The target is a HIRAN domain-containing protein from Pseudomonadota, possibly a single domain of it: MNRRSFLSTLTALLGAGGASAATLSLGGQSNTEHRIELLRSPIAGFQYHDGETVWSQLRVADALQLIREADNVHDPRAVRVEWQGHILGYVPRLDNATISYLLDHQQNLQAYITALEESRNPWQRVTFTVHLAT

The starting binder is a nanobody, numbered sequentially along its chain: QVQLVESGGGLVQPGGSLRLSCAASGFTLSNYIASWVRQAPGEGFEWVSSILPDGFTLDGDSAKGRFTTSRDDAKNTLYLQMSNLQPEDTGVYYCATRPAGVGDRDFESWGQGTQVTVSS

Predicted complex (target, then binder):
Amino acid sequence: MNRRSFLSTLTALLGAGGASAATLSLGGQSNTEHRIELLRSPIAGFQYHDGETVWSQLRVADALQLIREADNVHDPRAVRVEWQGHILGYVPRLDNATISYLLDHQQNLQAYITALEESRNPWQRVTFTVHLAT
Amino acid sequence: QVQLVESGGGLVQPGGSLRLSCAASGFTLSNYIASWVRQAPGEGFEWVSSILPDGFTLDGDSAKGRFTTSRDDAKNTLYLQMSNLQPEDTGVYYCATRPAGVGDRDFESWGQGTQVTVSS
């Protein structure tokens, strides 16, 4: 992998964060001393959504939007993970109780890609973190 | 003209410490996402860490607990403080910047790298 190809996987983030106003909790202004890491997890269901379509554009440190799907008939705690309006998958069921609860209470959650891997295993493709900004 | 210049590499024994610097010129570093990336001999690139314009840092698994990324806005300089270095940390360390906005995703700047060698 050359520098251009590798750096194309590192492209950001903060513009994408602005696009997520529809579903993210918009709490008060936060700074770096008040962001608490809650979760470091793979994206569930990556193979079933837009991930391959946008794969070449995803970068480490990109912001992700967490969208509460309270009306999801299969999982009432579902939290959809999006990148710039594209669905990448979901917060895993094992991990979504706290995340869905905080979103339902309008807490400010910020999520970022922390690993990208070429893999036939969809659970290895994208790892992300979720932070509570207070 | 835009330029990134890494420095502070060298030879260190296992368990040692180094501080890398990346001096930026021609642009304001804090308007960009700034990253440390490394490459071991014969390997691909590995993301080490990033610092966002607002100062929030994101660490890769190799950096967590051992390396600290910071930025001095007055000096327009990115730093990587490395501690408890091990032979597997040997490689060339690069700083790289990219725009934070969606419309600028293809633009990036990349330094020449600084060599870190961890050997007894």

Every structure here, and every verdict on whether a change helps, harms or maintains binding, comes from computation rather than measurement.

The first variant carries F56L in the binder's CDR2, where Phe56 rests against the target's Arg35, Tyr112 and His131. It is a better predicted binder than the starting design and becomes the running best. Leu56 keeps the same three partners, while the pose shifts and the binder's Lys64 comes to lie against the target's Arg40. This patch seems to need a hydrophobic side chain but not an aromatic one, and the smaller leucine may fit more easily.

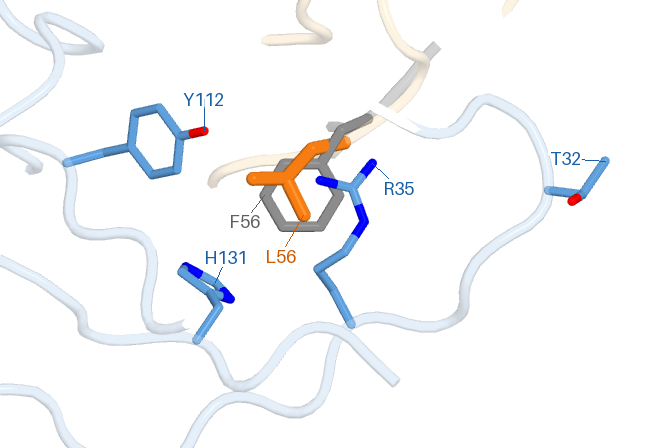
F56L beside the target's Arg35, Tyr112 and His131, with the old side chain in gray, the new one in orange and target residues in blue. Throughout, dashed lines are the polar contacts of just the one model drawn; the description keeps to bonds found in a majority of the models.

R98H alters CDR3. Arg98 lies against the target's Arg59, hydrogen-bonds to the backbone of Val60 and forms a salt bridge with Asp62. The variant ranks far lower than the running best, and no reliable pose emerges. Histidine is shorter and mostly uncharged, so it probably cannot reach both backbone and carboxylate as arginine does.

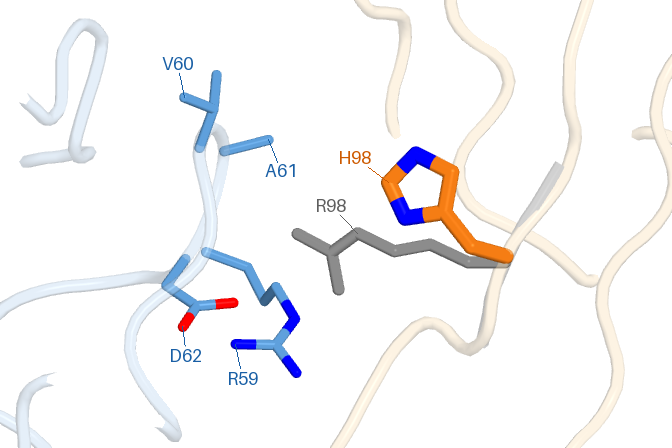
R98H overlaid on the earlier pose, near the target's Arg59, Val60 and Asp62.

Also in CDR3, G103T adds a side chain at a glycine that has no consistent contact with the target. The predicted binding is essentially unchanged, so the running best keeps its glycine. The pose moves, but Thr103 finds no lasting partner either, which suggests that a small side chain is tolerated here without contributing anything.

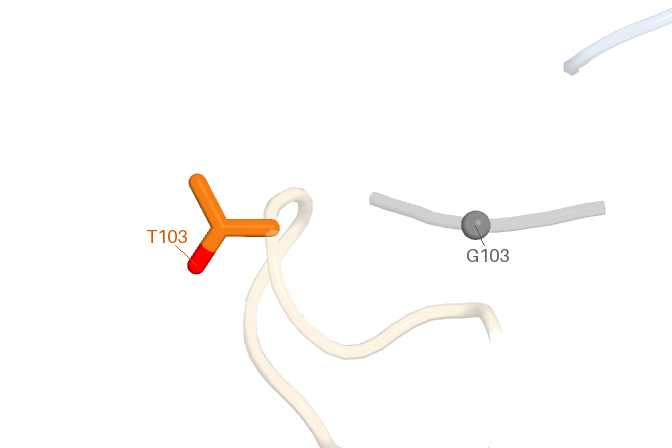
G103T, with no target residue near enough to be drawn.

F107S swaps a large aromatic residue in CDR3 for a small polar one. Phe107 makes no stable contact with the target. This variant outperforms the running best in silico, and Ser107 is carried forward alongside Leu56. The serine has no regular target partner either, so direct contacts do not explain the gain. Since the pose shifts, the replacement may act indirectly by changing how the loop sits.

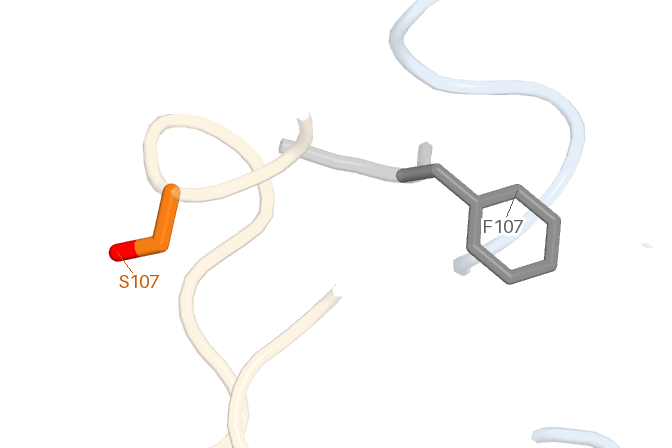
F107S, with no target residue within drawing range.

Back in CDR2, L52K puts a positive charge in place of a leucine that leans on the target's Tyr112. The variant scores far below the running best and yields no trustworthy model of the complex. A plausible reading is that this spot suits a compact nonpolar side chain, whereas lysine is longer and its charge is costly to bury.

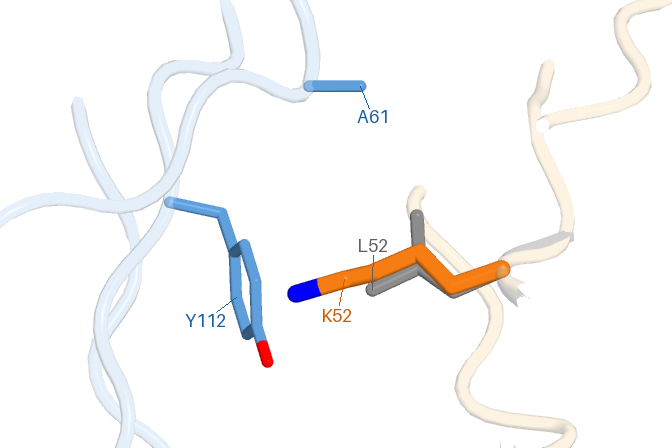
L52K overlaid on the earlier pose, next to the target's Ala61 and Tyr112.

D54E lengthens an acidic CDR2 side chain by one methylene group. Asp54 forms a salt bridge with the target's Arg35 and also holds it through a backbone hydrogen bond. The result is a much poorer predicted binder. In a shifted pose, Glu54 loses both links and hydrogen-bonds to the target's Tyr112 instead, while the binder's Val102 picks up a contact with the target's Gln84. Charge alone is apparently not enough: the carboxylate must also be at the right distance from the backbone.

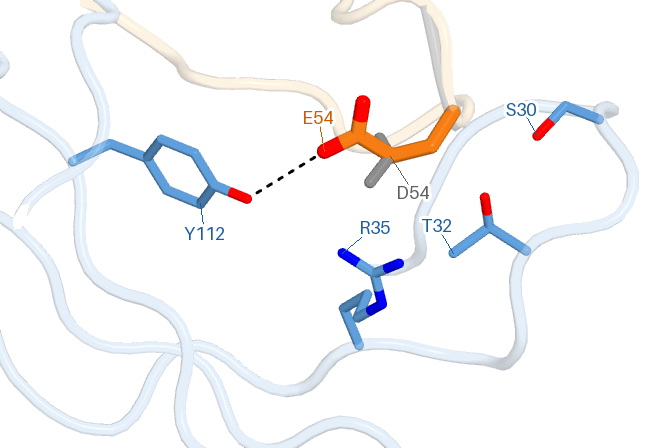
D54E with the target's Ser30, Thr32, Arg35 and Tyr112.

L58I exchanges a CDR2 leucine, which sits against the target's Ala61 and Tyr112, for its isomer. The variant ranks much lower. Ile58 touches the same two residues, although the pose shifts, so the contacts alone do not account for the drop. Isoleucine branches closer to the backbone, which may spoil a fit that depends on shape as well as hydrophobicity.

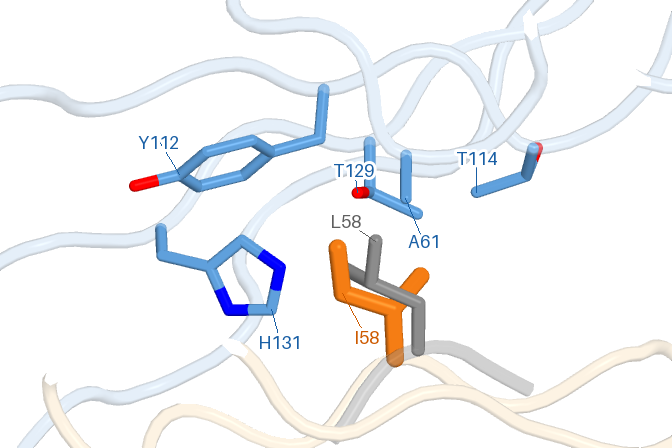
L58I among the target's Ala61, Tyr112, Thr114 and His131.

L52W places a large aromatic ring where the binder's Leu52 meets the target's Tyr112. It underperforms the running best by a wide margin in silico, and the modelling settles on no dependable pose. Tryptophan is probably too bulky for the space. Together with the lysine result, this points to a site that needs both modest size and nonpolar character.

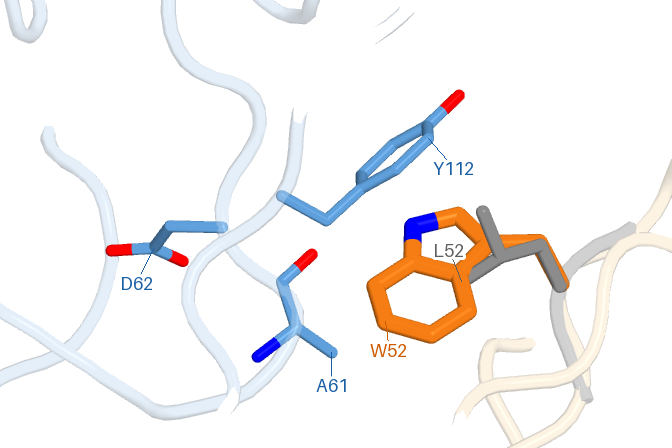
L52W overlaid on the earlier pose, by the target's Ala61, Asp62 and Tyr112.

D54G removes the side chain of the binder's Asp54, the residue tied to the target's Arg35 by a salt bridge and a backbone hydrogen bond. This variant scores well below the running best, with no convincing pose. Glycine cannot form the salt bridge and may also loosen the loop. As with glutamate, the likely loss is a precisely placed negative charge.

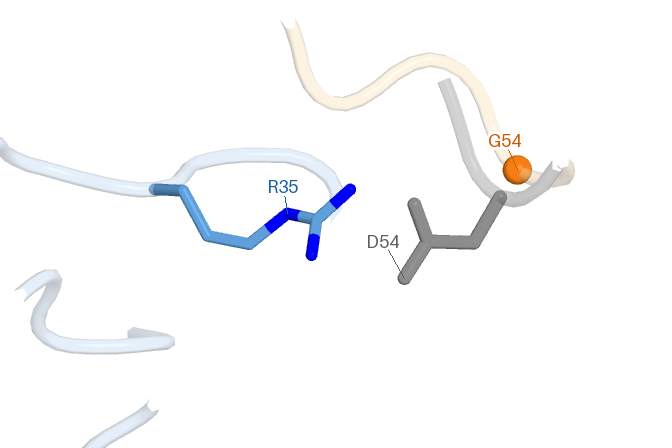
D54G overlaid on the earlier pose, beside the target's Arg35.

E108D shortens an acidic side chain in CDR3, where Glu108 is in contact with the target's Leu7. The variant ranks higher and becomes the running best, which now holds F56L, F107S and E108D. Asp108 keeps the Leu7 contact and adds a salt bridge to the target's Arg59. The pose adjusts, and the binder's Arg105 now lies along Arg59 too. The shorter acid seems better placed to pair with Arg59, and may ease the repulsion between these two arginines.

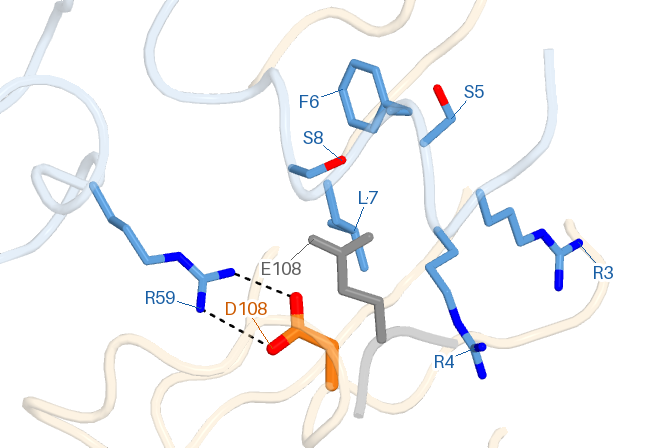
E108D with the target's Arg3, Arg4, Phe6, Leu7 and Arg59.

At the same position, D108Y substitutes a neutral aromatic residue for the aspartate that touches the target's Leu7 and pairs with Arg59. The variant is a far poorer predicted binder. Tyr108 has no persistent target contact in the altered pose, and the binder's Arg105 loses both its contact with Arg59 and a hydrogen bond to the backbone of the target's Ser56. A short acid at 108 therefore appears to support its neighbour's interactions as well as its own.

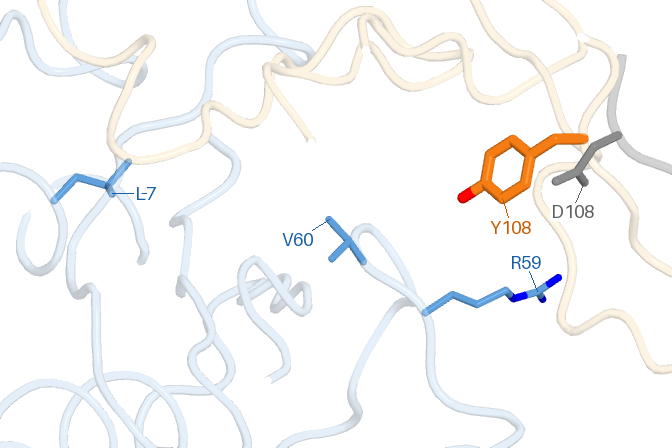
D108Y near the target's Leu7, Arg59 and Val60.

L56G takes away the CDR2 side chain that nestles against the target's Arg35, Tyr112 and His131. It ranks far below the running best. The pose changes, Gly56 only grazes Arg35, and the binder's Asp54 loses its backbone hydrogen bond to that arginine. Going smaller thus has a limit: leucine improves on phenylalanine, but enough hydrophobic bulk apparently must remain to cover the patch and steady the loop.

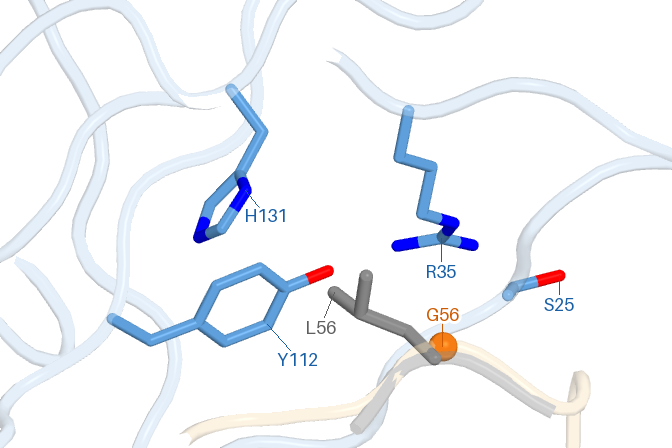
L56G facing the target's Arg35, Tyr112 and His131.

R105Y changes a CDR3 arginine that hydrogen-bonds to the backbones of the target's Leu7 and Ser56 and lies against Leu7 and Arg59, close to the latter's positive charge. The variant scores below the running best. Tyr105 retains only the Arg59 contact, in a shifted pose. Removing the like-charge pairing might look attractive, but the hydrogen bonds and the Leu7 contact seem to be worth more than the repulsion costs.

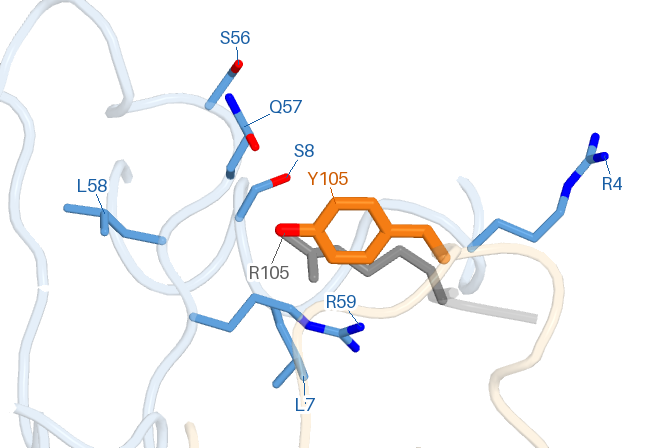
R105Y amid the target's Leu7, Ser56 and Arg59.

D54E is now tried on the running best that includes Asp108. The binder's Asp54 still has its salt bridge and backbone hydrogen bond with the target's Arg35. In silico, the variant again underperforms heavily. Glu54 merely brushes the target's Thr32, Arg35 and Tyr112. As the pose moves, the framework also loses contacts, Val37 with the target's Phe6 and Trp110 with its Arg3. The same result in two backgrounds strengthens the inference that side-chain length matters here.

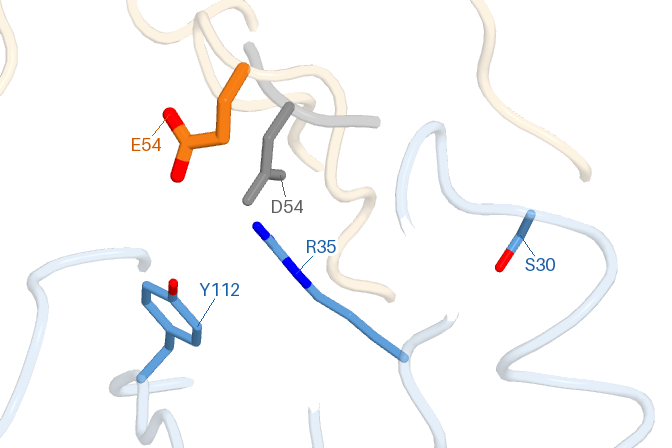
D54E alongside the target's Ser30, Arg35 and Tyr112.

R98I introduces a branched hydrophobic residue into CDR3. Arg98 bridges to the target's Asp62, bonds to the Val60 backbone and rests on Arg59 despite their shared charge. The variant is a much poorer predicted binder, for which no credible pose is found. Isoleucine has neither a charge nor a side-chain hydrogen-bond donor, so it presumably leaves these polar groups without a partner.

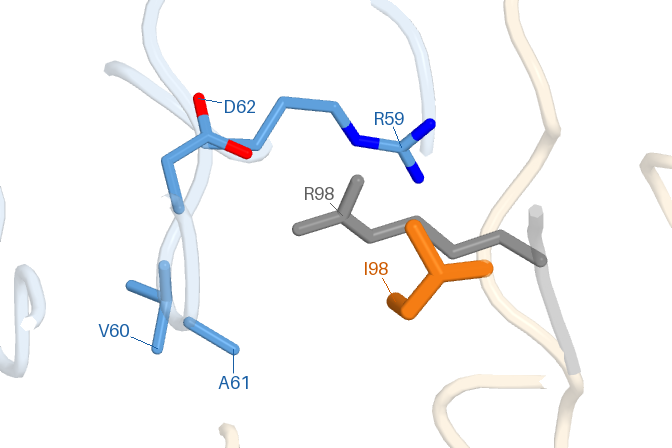
R98I overlaid on the earlier pose, close to the target's Arg59, Val60 and Asp62.

R98Y offers a long aromatic side chain with a hydroxyl in place of the same arginine and its contacts with the target's Arg59, Val60 and Asp62. It scores far below the running best, and its placement on the target is uncertain. Tyrosine can donate a hydrogen bond but cannot form the salt bridge. The histidine, isoleucine and tyrosine results all suggest that this site depends on arginine's combination of reach, charge and hydrogen bonding.

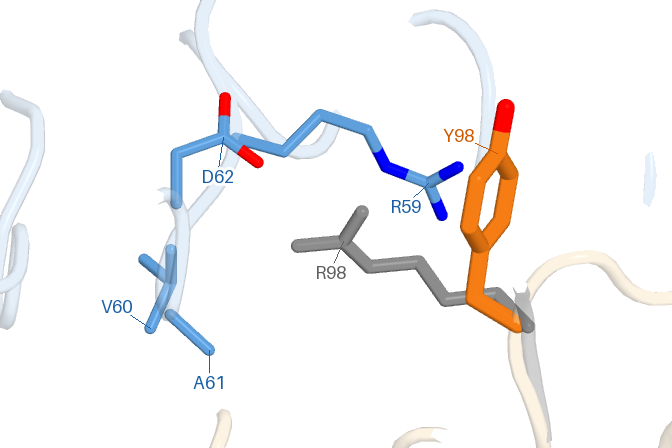
R98Y overlaid on the earlier pose, with the target's Arg59, Val60 and Asp62.

G55R adds a long, positive side chain to CDR2 at a glycine that only skims the target's Gly28 and Arg35. The variant ranks lower. Arg55 makes just a glancing contact with Arg35, while the binder's Val37 loses the target's Phe6 and its Trp110 loses the target's Leu7. A positive charge near Arg35 may be unwelcome, or the turn may need glycine's flexibility; the contacts do not distinguish between these explanations.

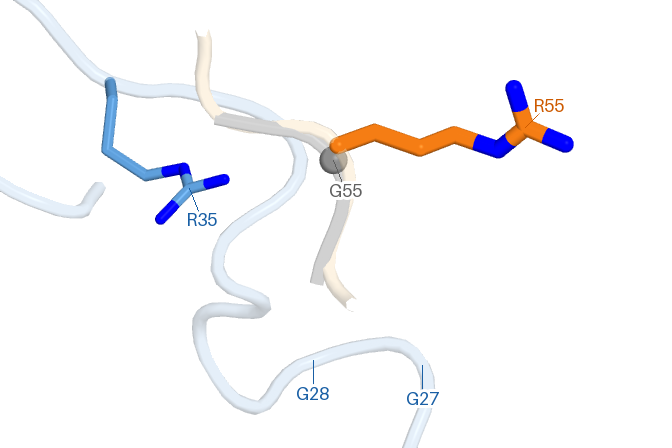
G55R by the target's Gly27, Gly28 and Arg35.

In CDR1, I33F enlarges an isoleucine that has only a faint contact with the target's Ala61. The variant underperforms markedly in silico, and no well-defined pose is obtained. So small a contact does little to explain the result, but the ring may crowd the target's loop around Ala61 or neighbouring binder residues.

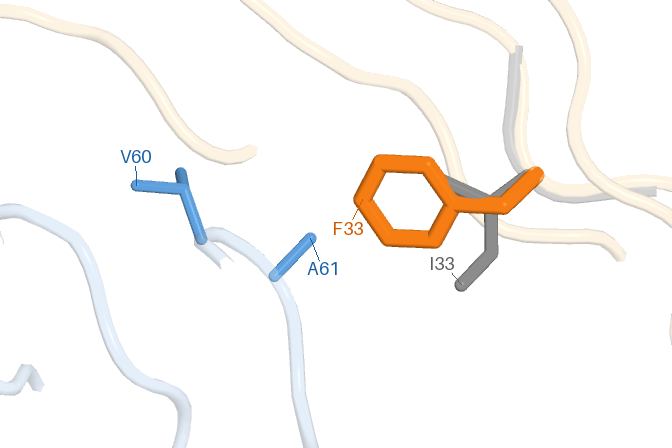
I33F overlaid on the earlier pose, near the target's Val60 and Ala61.

The best design overall combines F56L, F107S and E108D. It is a far better predicted binder than the starting nanobody, and its interface is modelled with confidence.

Its sequence is: QVQLVESGGGLVQPGGSLRLSCAASGFTLSNYIASWVRQAPGEGFEWVSSILPDGLTLDGDSAKGRFTTSRDDAKNTLYLQMSNLQPEDTGVYYCATRPAGVGDRDSDSWGQGTQVTVSS

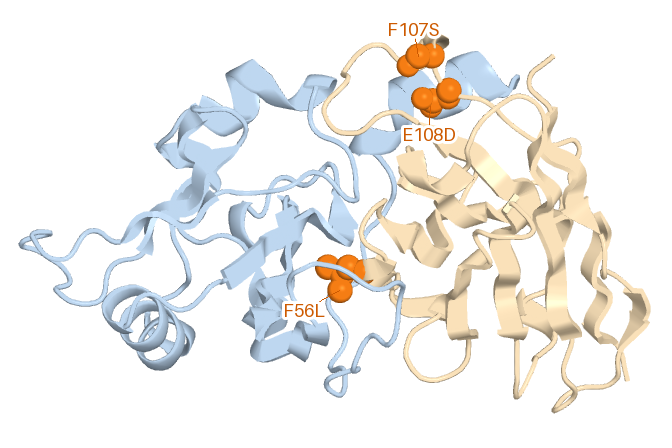
The whole final complex, with the target in pale blue, the binder in pale orange and the side chains that differ from the start as orange spheres.

Against this target, the predictions favor closely fitting, medium-sized hydrophobic side chains around the target's Tyr112, supplied by the binder's Leu52, Leu56 and Leu58. They also favor three well-placed charges: the binder's Asp54 for the target's Arg35, Arg98 for Asp62 and the Val60 backbone, and Asp108 for Arg59. At both acidic positions, aspartate ranks higher than glutamate. The binder's Arg105 is worth keeping, apparently for its hydrogen bonds to the target backbone, and serine is preferred to phenylalanine at 107 although it makes no steady contact.

The framework contributes as well in the model. Its Val37, Phe45 and Trp110 cover the target's helix around Phe6, Trp47 meets the target's Val60 and Thr114, and Lys64 pairs with the target's Glu37. The binder's Asp106 in CDR3 adds a salt bridge to the target's Arg4. None of these binder positions is varied here, so their importance is inferred from contacts alone.

The predictions argue against a charged or bulky residue at binder position 52, isoleucine at 58, glycine at 54 or 56, arginine at 55, and aromatic rings at 33, 98, 105 or 108. Even conservative replacements can be costly on this surface, where length and branching appear to matter along with charge and hydrophobicity.